Researcher: The target is a HicB family antitoxin from a type II toxin-antitoxin system in Gammaproteobacteria, possibly just one domain of it. The site spans strands, loops and a glutamate-rich helical surface.

Target sequence: MDIQFPAVFEPQEPSGFFVRFVDIPEAITQGEDRIECEYNGAEVLSLILEEYFETEREIPRPSANVKNAHYIAPDAEIQAALLNRWAKNNLPSNGHVVIAPPPTTKECFTKAGQAMATG

Starting nanobody: QVQLVESGGGSVQAGGSLRLSCAASGQTRRLGSMGWFRQAPGKEREGVAALITGDGRTYYADSVKGRFTVSLDNAKNTVYLQMNSLKPEDTALYYCAASFDGNLRYISEELFPYWGQGTQVTVSA

The two are predicted to dock like this:
């Protein structure tokens, strides 16, 4: 399954939707329909996660079971970097930070799957 | 994080001009859009002008079109709002706002995670 973050699509005037990521408040965009919202959402999410890596900010894990959310994956290289970062965070205090993104682990996730903790 | 600091507000008589500045600092390299909003007492905050940093497209509220001009100085990470032919109805607290999103369709405050503290503009009759 892909690493995916929950986004809420909120109707906007005069048409279309705001796209807001539950866990990453500065990841905000808009789109006219589901396809555009998912595309623009993935784009802005990837941009902001790159900024988090470059500034060494703590990256939140995706919230599970968010009602009415659309789960959106960032770029594959970002997903690989997230897996490496979170594996380090689970190690005793001697964890290593990978400066370059690791190889993609996309084959470990499916598009149809939710995060294992989702209901 | 992005910090925004507005300046250039003040009092002016109707028909006059003011130029607001908004200096951005912090992680500004990936900003996709910057804009100006205003809030008069007792009213909701409204979009005034916005600019797409990548291609320079601009957007204006109908109430200011032809009178206000938004521009960007990339070297200084500073966006400006030139306000000409000011009217008493332009009296408000003016806010600078910024977003990583470069896909503006509408000027809406919900699209902007970063805000300055505002600069007051007062236009007397």
């Amino acid at each position: 399954m892909d690493i995916q973050f929950p986004a809420v699509f909120e109707p906007q005037e005069p048409s279309g939707f705001f796209v807001r990521f539950v866990d990453i408040p500065e990841a905000i965009t808009q789109g006219e329909d589901r396809i555009e919202c998912e595309y623009n959402g993935a784009e802005v999410l990837s941009l902001i996660l790159e900024e988090y890596f470059e500034t060494e900010r703590e990256i939140p894990r995706p919230s599970a079971n968010v009602k009415n959310a659309h789960y959106i994956a960032p770029d594959a290289e970002i997903q690989a970097a997230l897996l490496n970062r979170w594996a380090k965070n689970n190690l005793p205090s001697n964890g290593h930070v990978v400066i370059a993104p690791p190889p993609t682990t996309k084959e470990c996730f499916t598009k149809a799957g939710q995060a294992m903790a989702t209901g | 994080q992005v910090q925004l600091v507005e300046s250039g507000g003040g009092s002016v008589q109707a028909g006059g001009s003011l130029r607001l500045s908004c200096a951005a600092s912090g992680q500004t390299r990936r900003l996709g859009s910057m804009g100006w909003f205003r809030q008069a007492p007792g009213k909701e905050r409204e979009g005034v002008a916005a600019l797409i940093t990548g291609d320079g497209r601009t957007y204006y509220a109908d109430s200011v079109k032809g009178r206000f001009t938004v521009s960007l100085d990339n070297a200084k990470n500073t966006v400006y709002l030139q306000m000409n032919s000011l009217k008493p109805e332009d009296t408000a607290l003016y806010y600078c706002a910024a977003s990583f999103d470069g896909n503006l369709r509408y000027i809406s405050e919900e699209l902007f995670p970063y805000w300055g503290q505002g600069t007051q503009v007062t236009v007397s009759a």

Modeller: Every structure and binding effect here is computed, not measured. Numbering runs sequentially along each chain, without an antibody scheme.

Researcher: Binder Y114, in CDR3, only grazes target E26. If Y114N were the only difference, would predicted binding stay the same?

Modeller: No, it would fall sharply, and the mutant has no reliable pose. Such a light contact hardly explains that; the ring may support the loop's own shape.

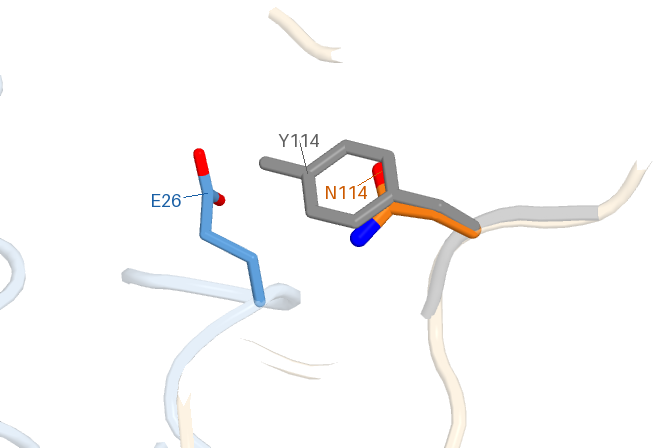
Y114N overlaid on the earlier pose near target E26, with the old side chain gray, the new one orange and target residues blue. In every panel, a dashed line is a polar contact in that particular model; some don't hold up in repeat predictions, and the text doesn't count them.

Researcher: Binder L111 rests against target F18, T29 and Q30. Does L111W leave predicted binding better or worse?

Modeller: Far worse, with no convincing placement of the binder. Tryptophan is probably too bulky for the space leucine fills against these strands.

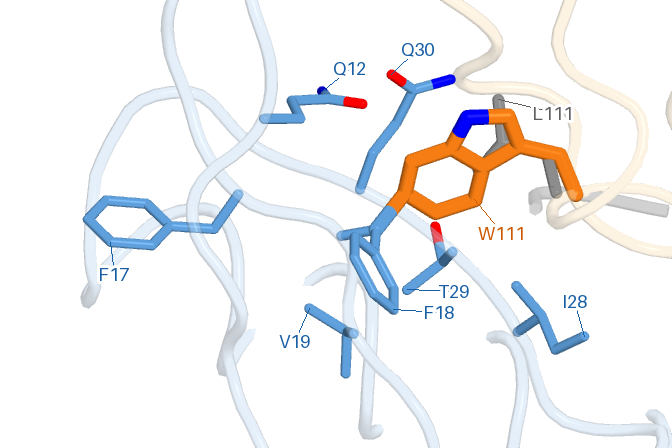
L111W with target F18, I28, T29 and Q30.

Researcher: Binder Y106 lies against target Q12 and P14, hydrogen bonds to S15 and makes a backbone hydrogen bond with Q30. Will Y106R engage the target more strongly?

Modeller: Yes, more strongly in the prediction, so this becomes the working design. Arginine keeps the P14 contact, hydrogen bonds to Q12 and forms a salt bridge with E32. That charge pairing plausibly offsets the lost bonds, including binder R105's backbone bond to target Q30.

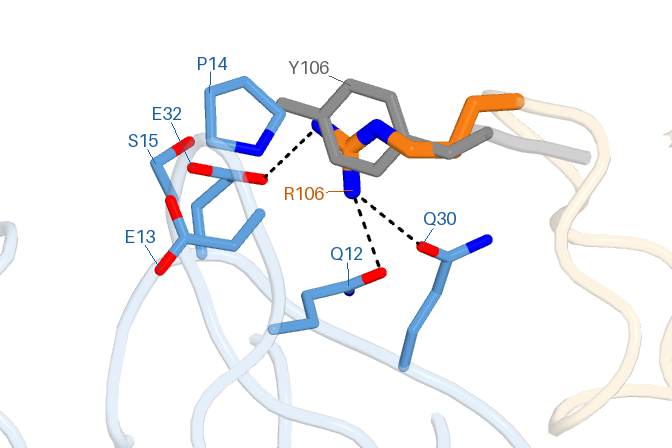
Y106R with target Q12, P14, S15, Q30 and E32.

Researcher: Binder E110 touches target F18 and has a backbone hydrogen bond with R20. Does E110R improve on the working design?

Modeller: No, predicted binding is on a par, so E110 stays. Arginine still meets F18 and pairs with target E10, but sits near the positive R20. Attraction and repulsion may cancel.

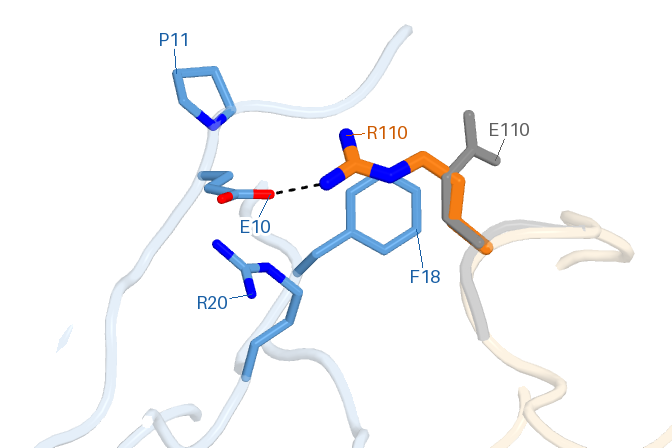
E110R with target E10, F18 and R20.

Researcher: What does E110V, replacing that same glutamate beside F18 and R20, do to affinity?

Modeller: It lowers predicted affinity. Valine keeps only the F18 contact. Arginine also lacks the R20 bond, so the likelier explanation is that this position prefers a long, polar side chain to a short, branched one.

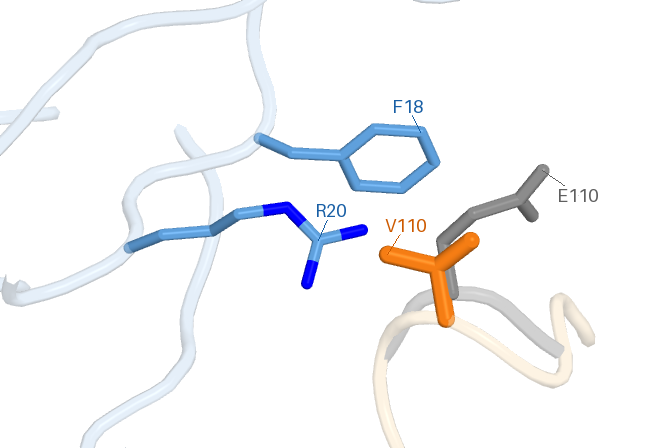
E110V with target F18 and R20.

Researcher: Binder D101 touches and hydrogen bonds to target T29, while R106 contacts Q12, P14 and E32. With D101S/R106G, would binding remain the same?

Modeller: No, it is predicted to increase, and this becomes the working design. Serine keeps both T29 interactions, glycine has no lasting target contact, and binder N103 shifts a hydrogen bond from target N40 to T29. Removing a negative charge near an acidic surface may help, as may a more flexible loop, but neither edit can be credited alone.

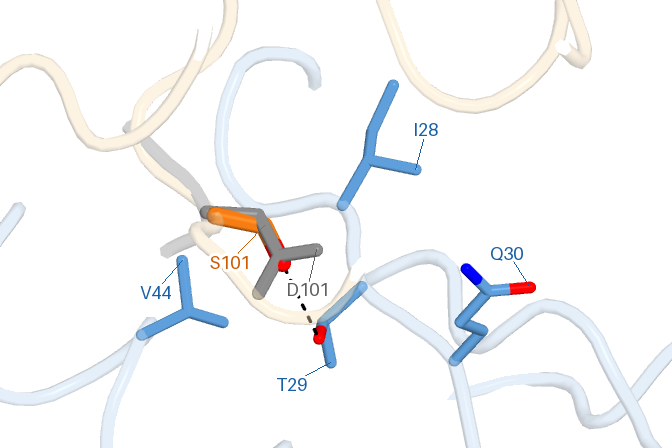
D101S, one edit of the pair, with target I28, T29, Q30 and V44.

Researcher: Binder P113 sits against target E26 and I28. Is predicted binding better or worse with P113L?

Modeller: Much worse. Leucine touches the same residues, but binder N103 loses its bonds to target T29 and Q30, and binder Y114 leaves E26. New contacts from binder R105 and L111 do not compensate. Proline's rigid backbone may be what holds CDR3 in position.

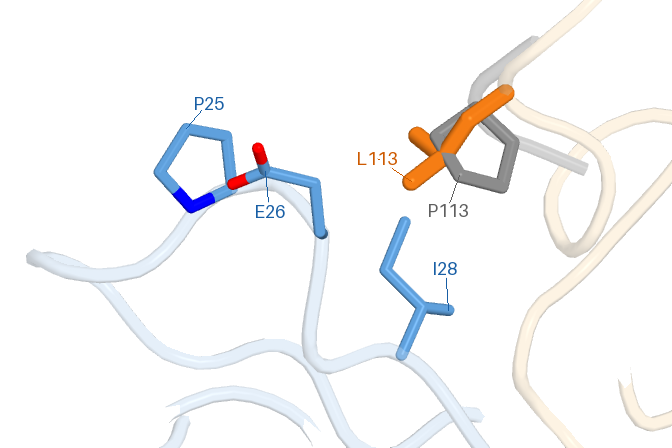
P113L with target P25, E26 and I28.

Researcher: Will P113R, replacing the same proline against E26 and I28, strengthen the interaction?

Modeller: No, the modelled interaction is far weaker. Arginine forms salt bridges with target E26 and E51 and reaches I48, but leaves I28 and approaches the positive R57. Binder R30 loses its own bridge to E51, and N103 again loses its T29 bond. Two very different replacements faring badly points to a need for proline's shape.

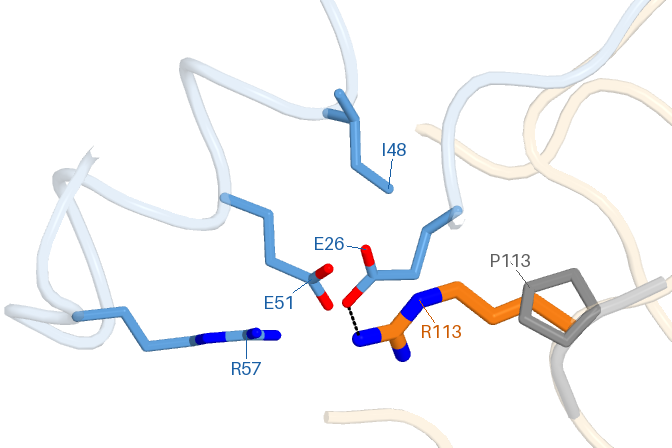
P113R, with the old binder overlaid on the new pose, near target E26, I48, E51 and R57.

Researcher: Binder R105 lies along target Q30 and E32, forming a salt bridge with the latter. Does R105T improve binding?

Modeller: No, predicted binding declines. Threonine merely brushes Q30, and presumably lacks the reach and charge to hold E32.

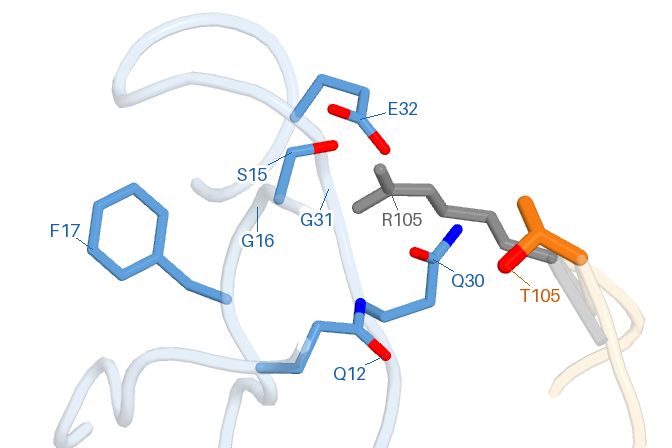
R105T with target Q30, G31 and E32.

Researcher: Binder G54, in CDR2, has no consistent target contact. What does G54S do to affinity?

Modeller: Nothing meaningful in the prediction, so glycine stays. Serine makes no stable contact either, which probably explains the tolerance. Elsewhere, binder L111 gains packing on target I28 while R105 loses packing on E32.

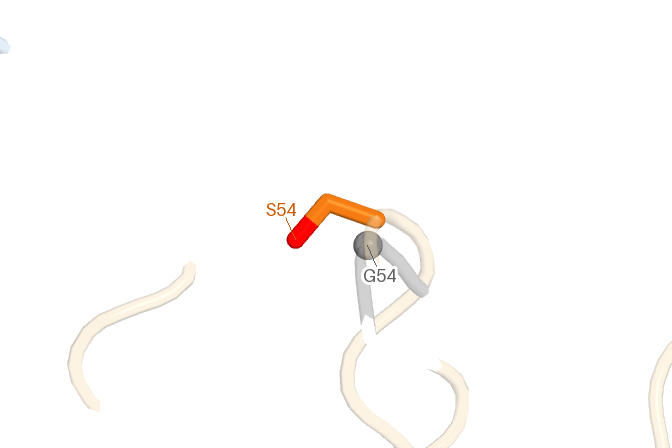
G54S, with no target residue close enough to be drawn.

Researcher: Binder E110 currently just rests on target F18, and G54 is clear of the target. With G54S/E110Q, would predicted binding remain the same?

Modeller: Yes, about the same, and neither edit is kept. Serine stays out of contact, while glutamine keeps F18 and makes the backbone bond with R20. Since G54S alone is neutral, position 110 seems not to need a negative charge.

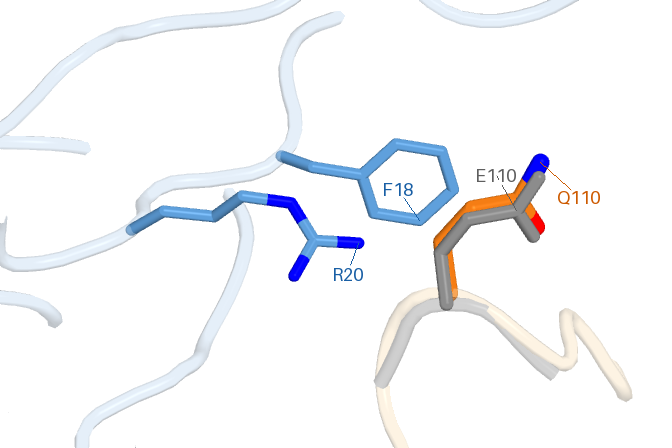
E110Q, one edit of the pair, with target F18 and R20.

Researcher: Returning to binder R105, against target Q30 and paired with E32, does R105K leave predicted binding better or worse?

Modeller: Neither; it looks about equal, so arginine stays. Lysine keeps the E32 salt bridge and trades Q30 packing for hydrogen bonds to target S15. Together with the threonine result, this suggests a long, positive side chain is what matters.

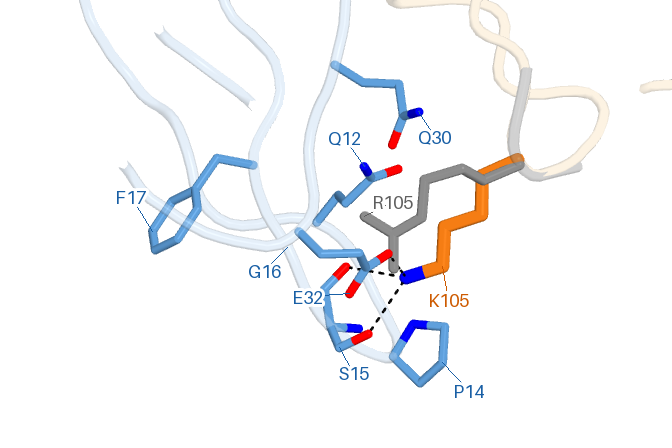
R105K with target S15, Q30 and E32.

Researcher: Binder L104 makes only glancing contact with target Q30. Will L104V engage the target more strongly?

Modeller: Yes, that is the prediction, and it joins the working design. Valine hardly touches Q30 either; the differences appear in CDR1. Binder T28 gains hydrogen bonds to target E51, and binder R29 takes over the E50 salt bridge from R30. Packing on target L47 and T55 is lost. The smaller side chain may let the loops settle differently, though its own contacts don't explain the gain.

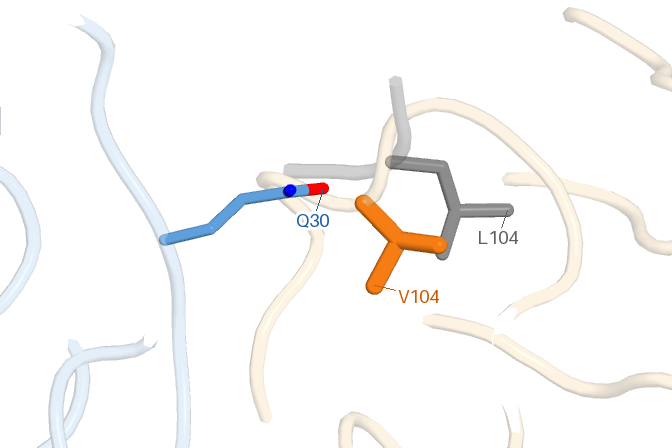
L104V with target Q30.

Researcher: Binder S101 hydrogen bonds to target T29 and nestles against T29 and V44. Does S101W improve binding?

Modeller: No, predicted binding declines steeply. Tryptophan keeps those contacts and adds target N40 and E43, but binder T28 loses its E51 bonds and R29 its E50 bridge, while binder R30 pairs with E50 and E54. The large ring probably forces the binder into a less favorable fit.

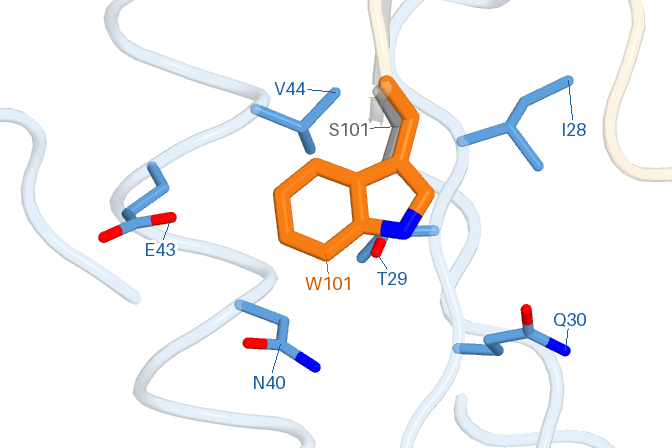
S101W with target T29, N40, E43 and V44.

Researcher: Binder S108 touches target F18. What does S108F do to affinity?

Modeller: Predicted affinity holds steady, so serine stays. Phenylalanine also lies on F18, and binder L111 gains contact with target T29. There seems to be room for a ring but little reward for it.

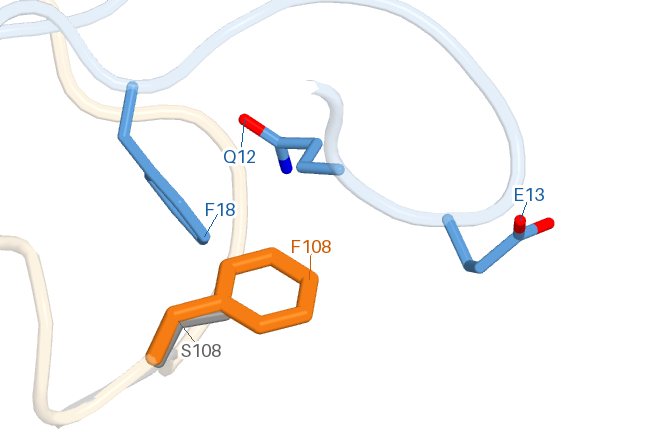
S108F with target Q12, E13 and F18.

Researcher: Which design is best overall?

Modeller: The one carrying D101S/L104V/Y106G relative to the start. It has a confidently modelled interface and is predicted to bind far better than the starting nanobody.

Its sequence: QVQLVESGGGSVQAGGSLRLSCAASGQTRRLGSMGWFRQAPGKEREGVAALITGDGRTYYADSVKGRFTVSLDNAKNTVYLQMNSLKPEDTALYYCAASFSGNVRGISEELFPYWGQGTQVTVSA

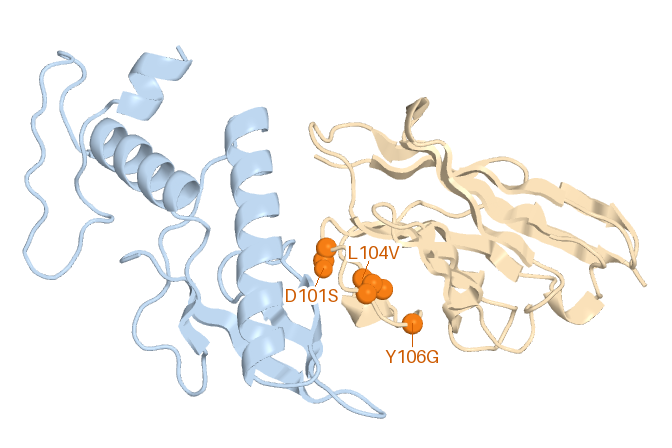
The final complex, with the target pale blue, the binder pale orange and side chains that differ from the start as orange spheres.

Researcher: What does this target want from a binder?

Modeller: The predictions favor a CDR3 fitted closely across the strands and adjoining helical surface. That means leucine at binder 111 against target F18 and Q30, proline at 113 against E26 and I28, and tyrosine at 114 beside E26. They favor a small hydrogen-bonding residue at 101 for target T29, and arginine or lysine at 105 for E32. Position 110 suits a long, polar side chain of either charge or none. Valine is preferred to leucine at 104, and glycine at 106 works alongside S101.

Binder F100 also covers target I48, N103 bonds to N40 and E43, and T28 and R29 engage E51 and E50, though no edit tests these positions directly. The edits at binder 54 and 108 make little difference.

The predictions argue against tryptophan at 101 or 111, replacing P113, asparagine at 114, and short, branched side chains at 105 or 110. Extra contacts at an edited position appear to be worth little if they disturb the rest of the interface.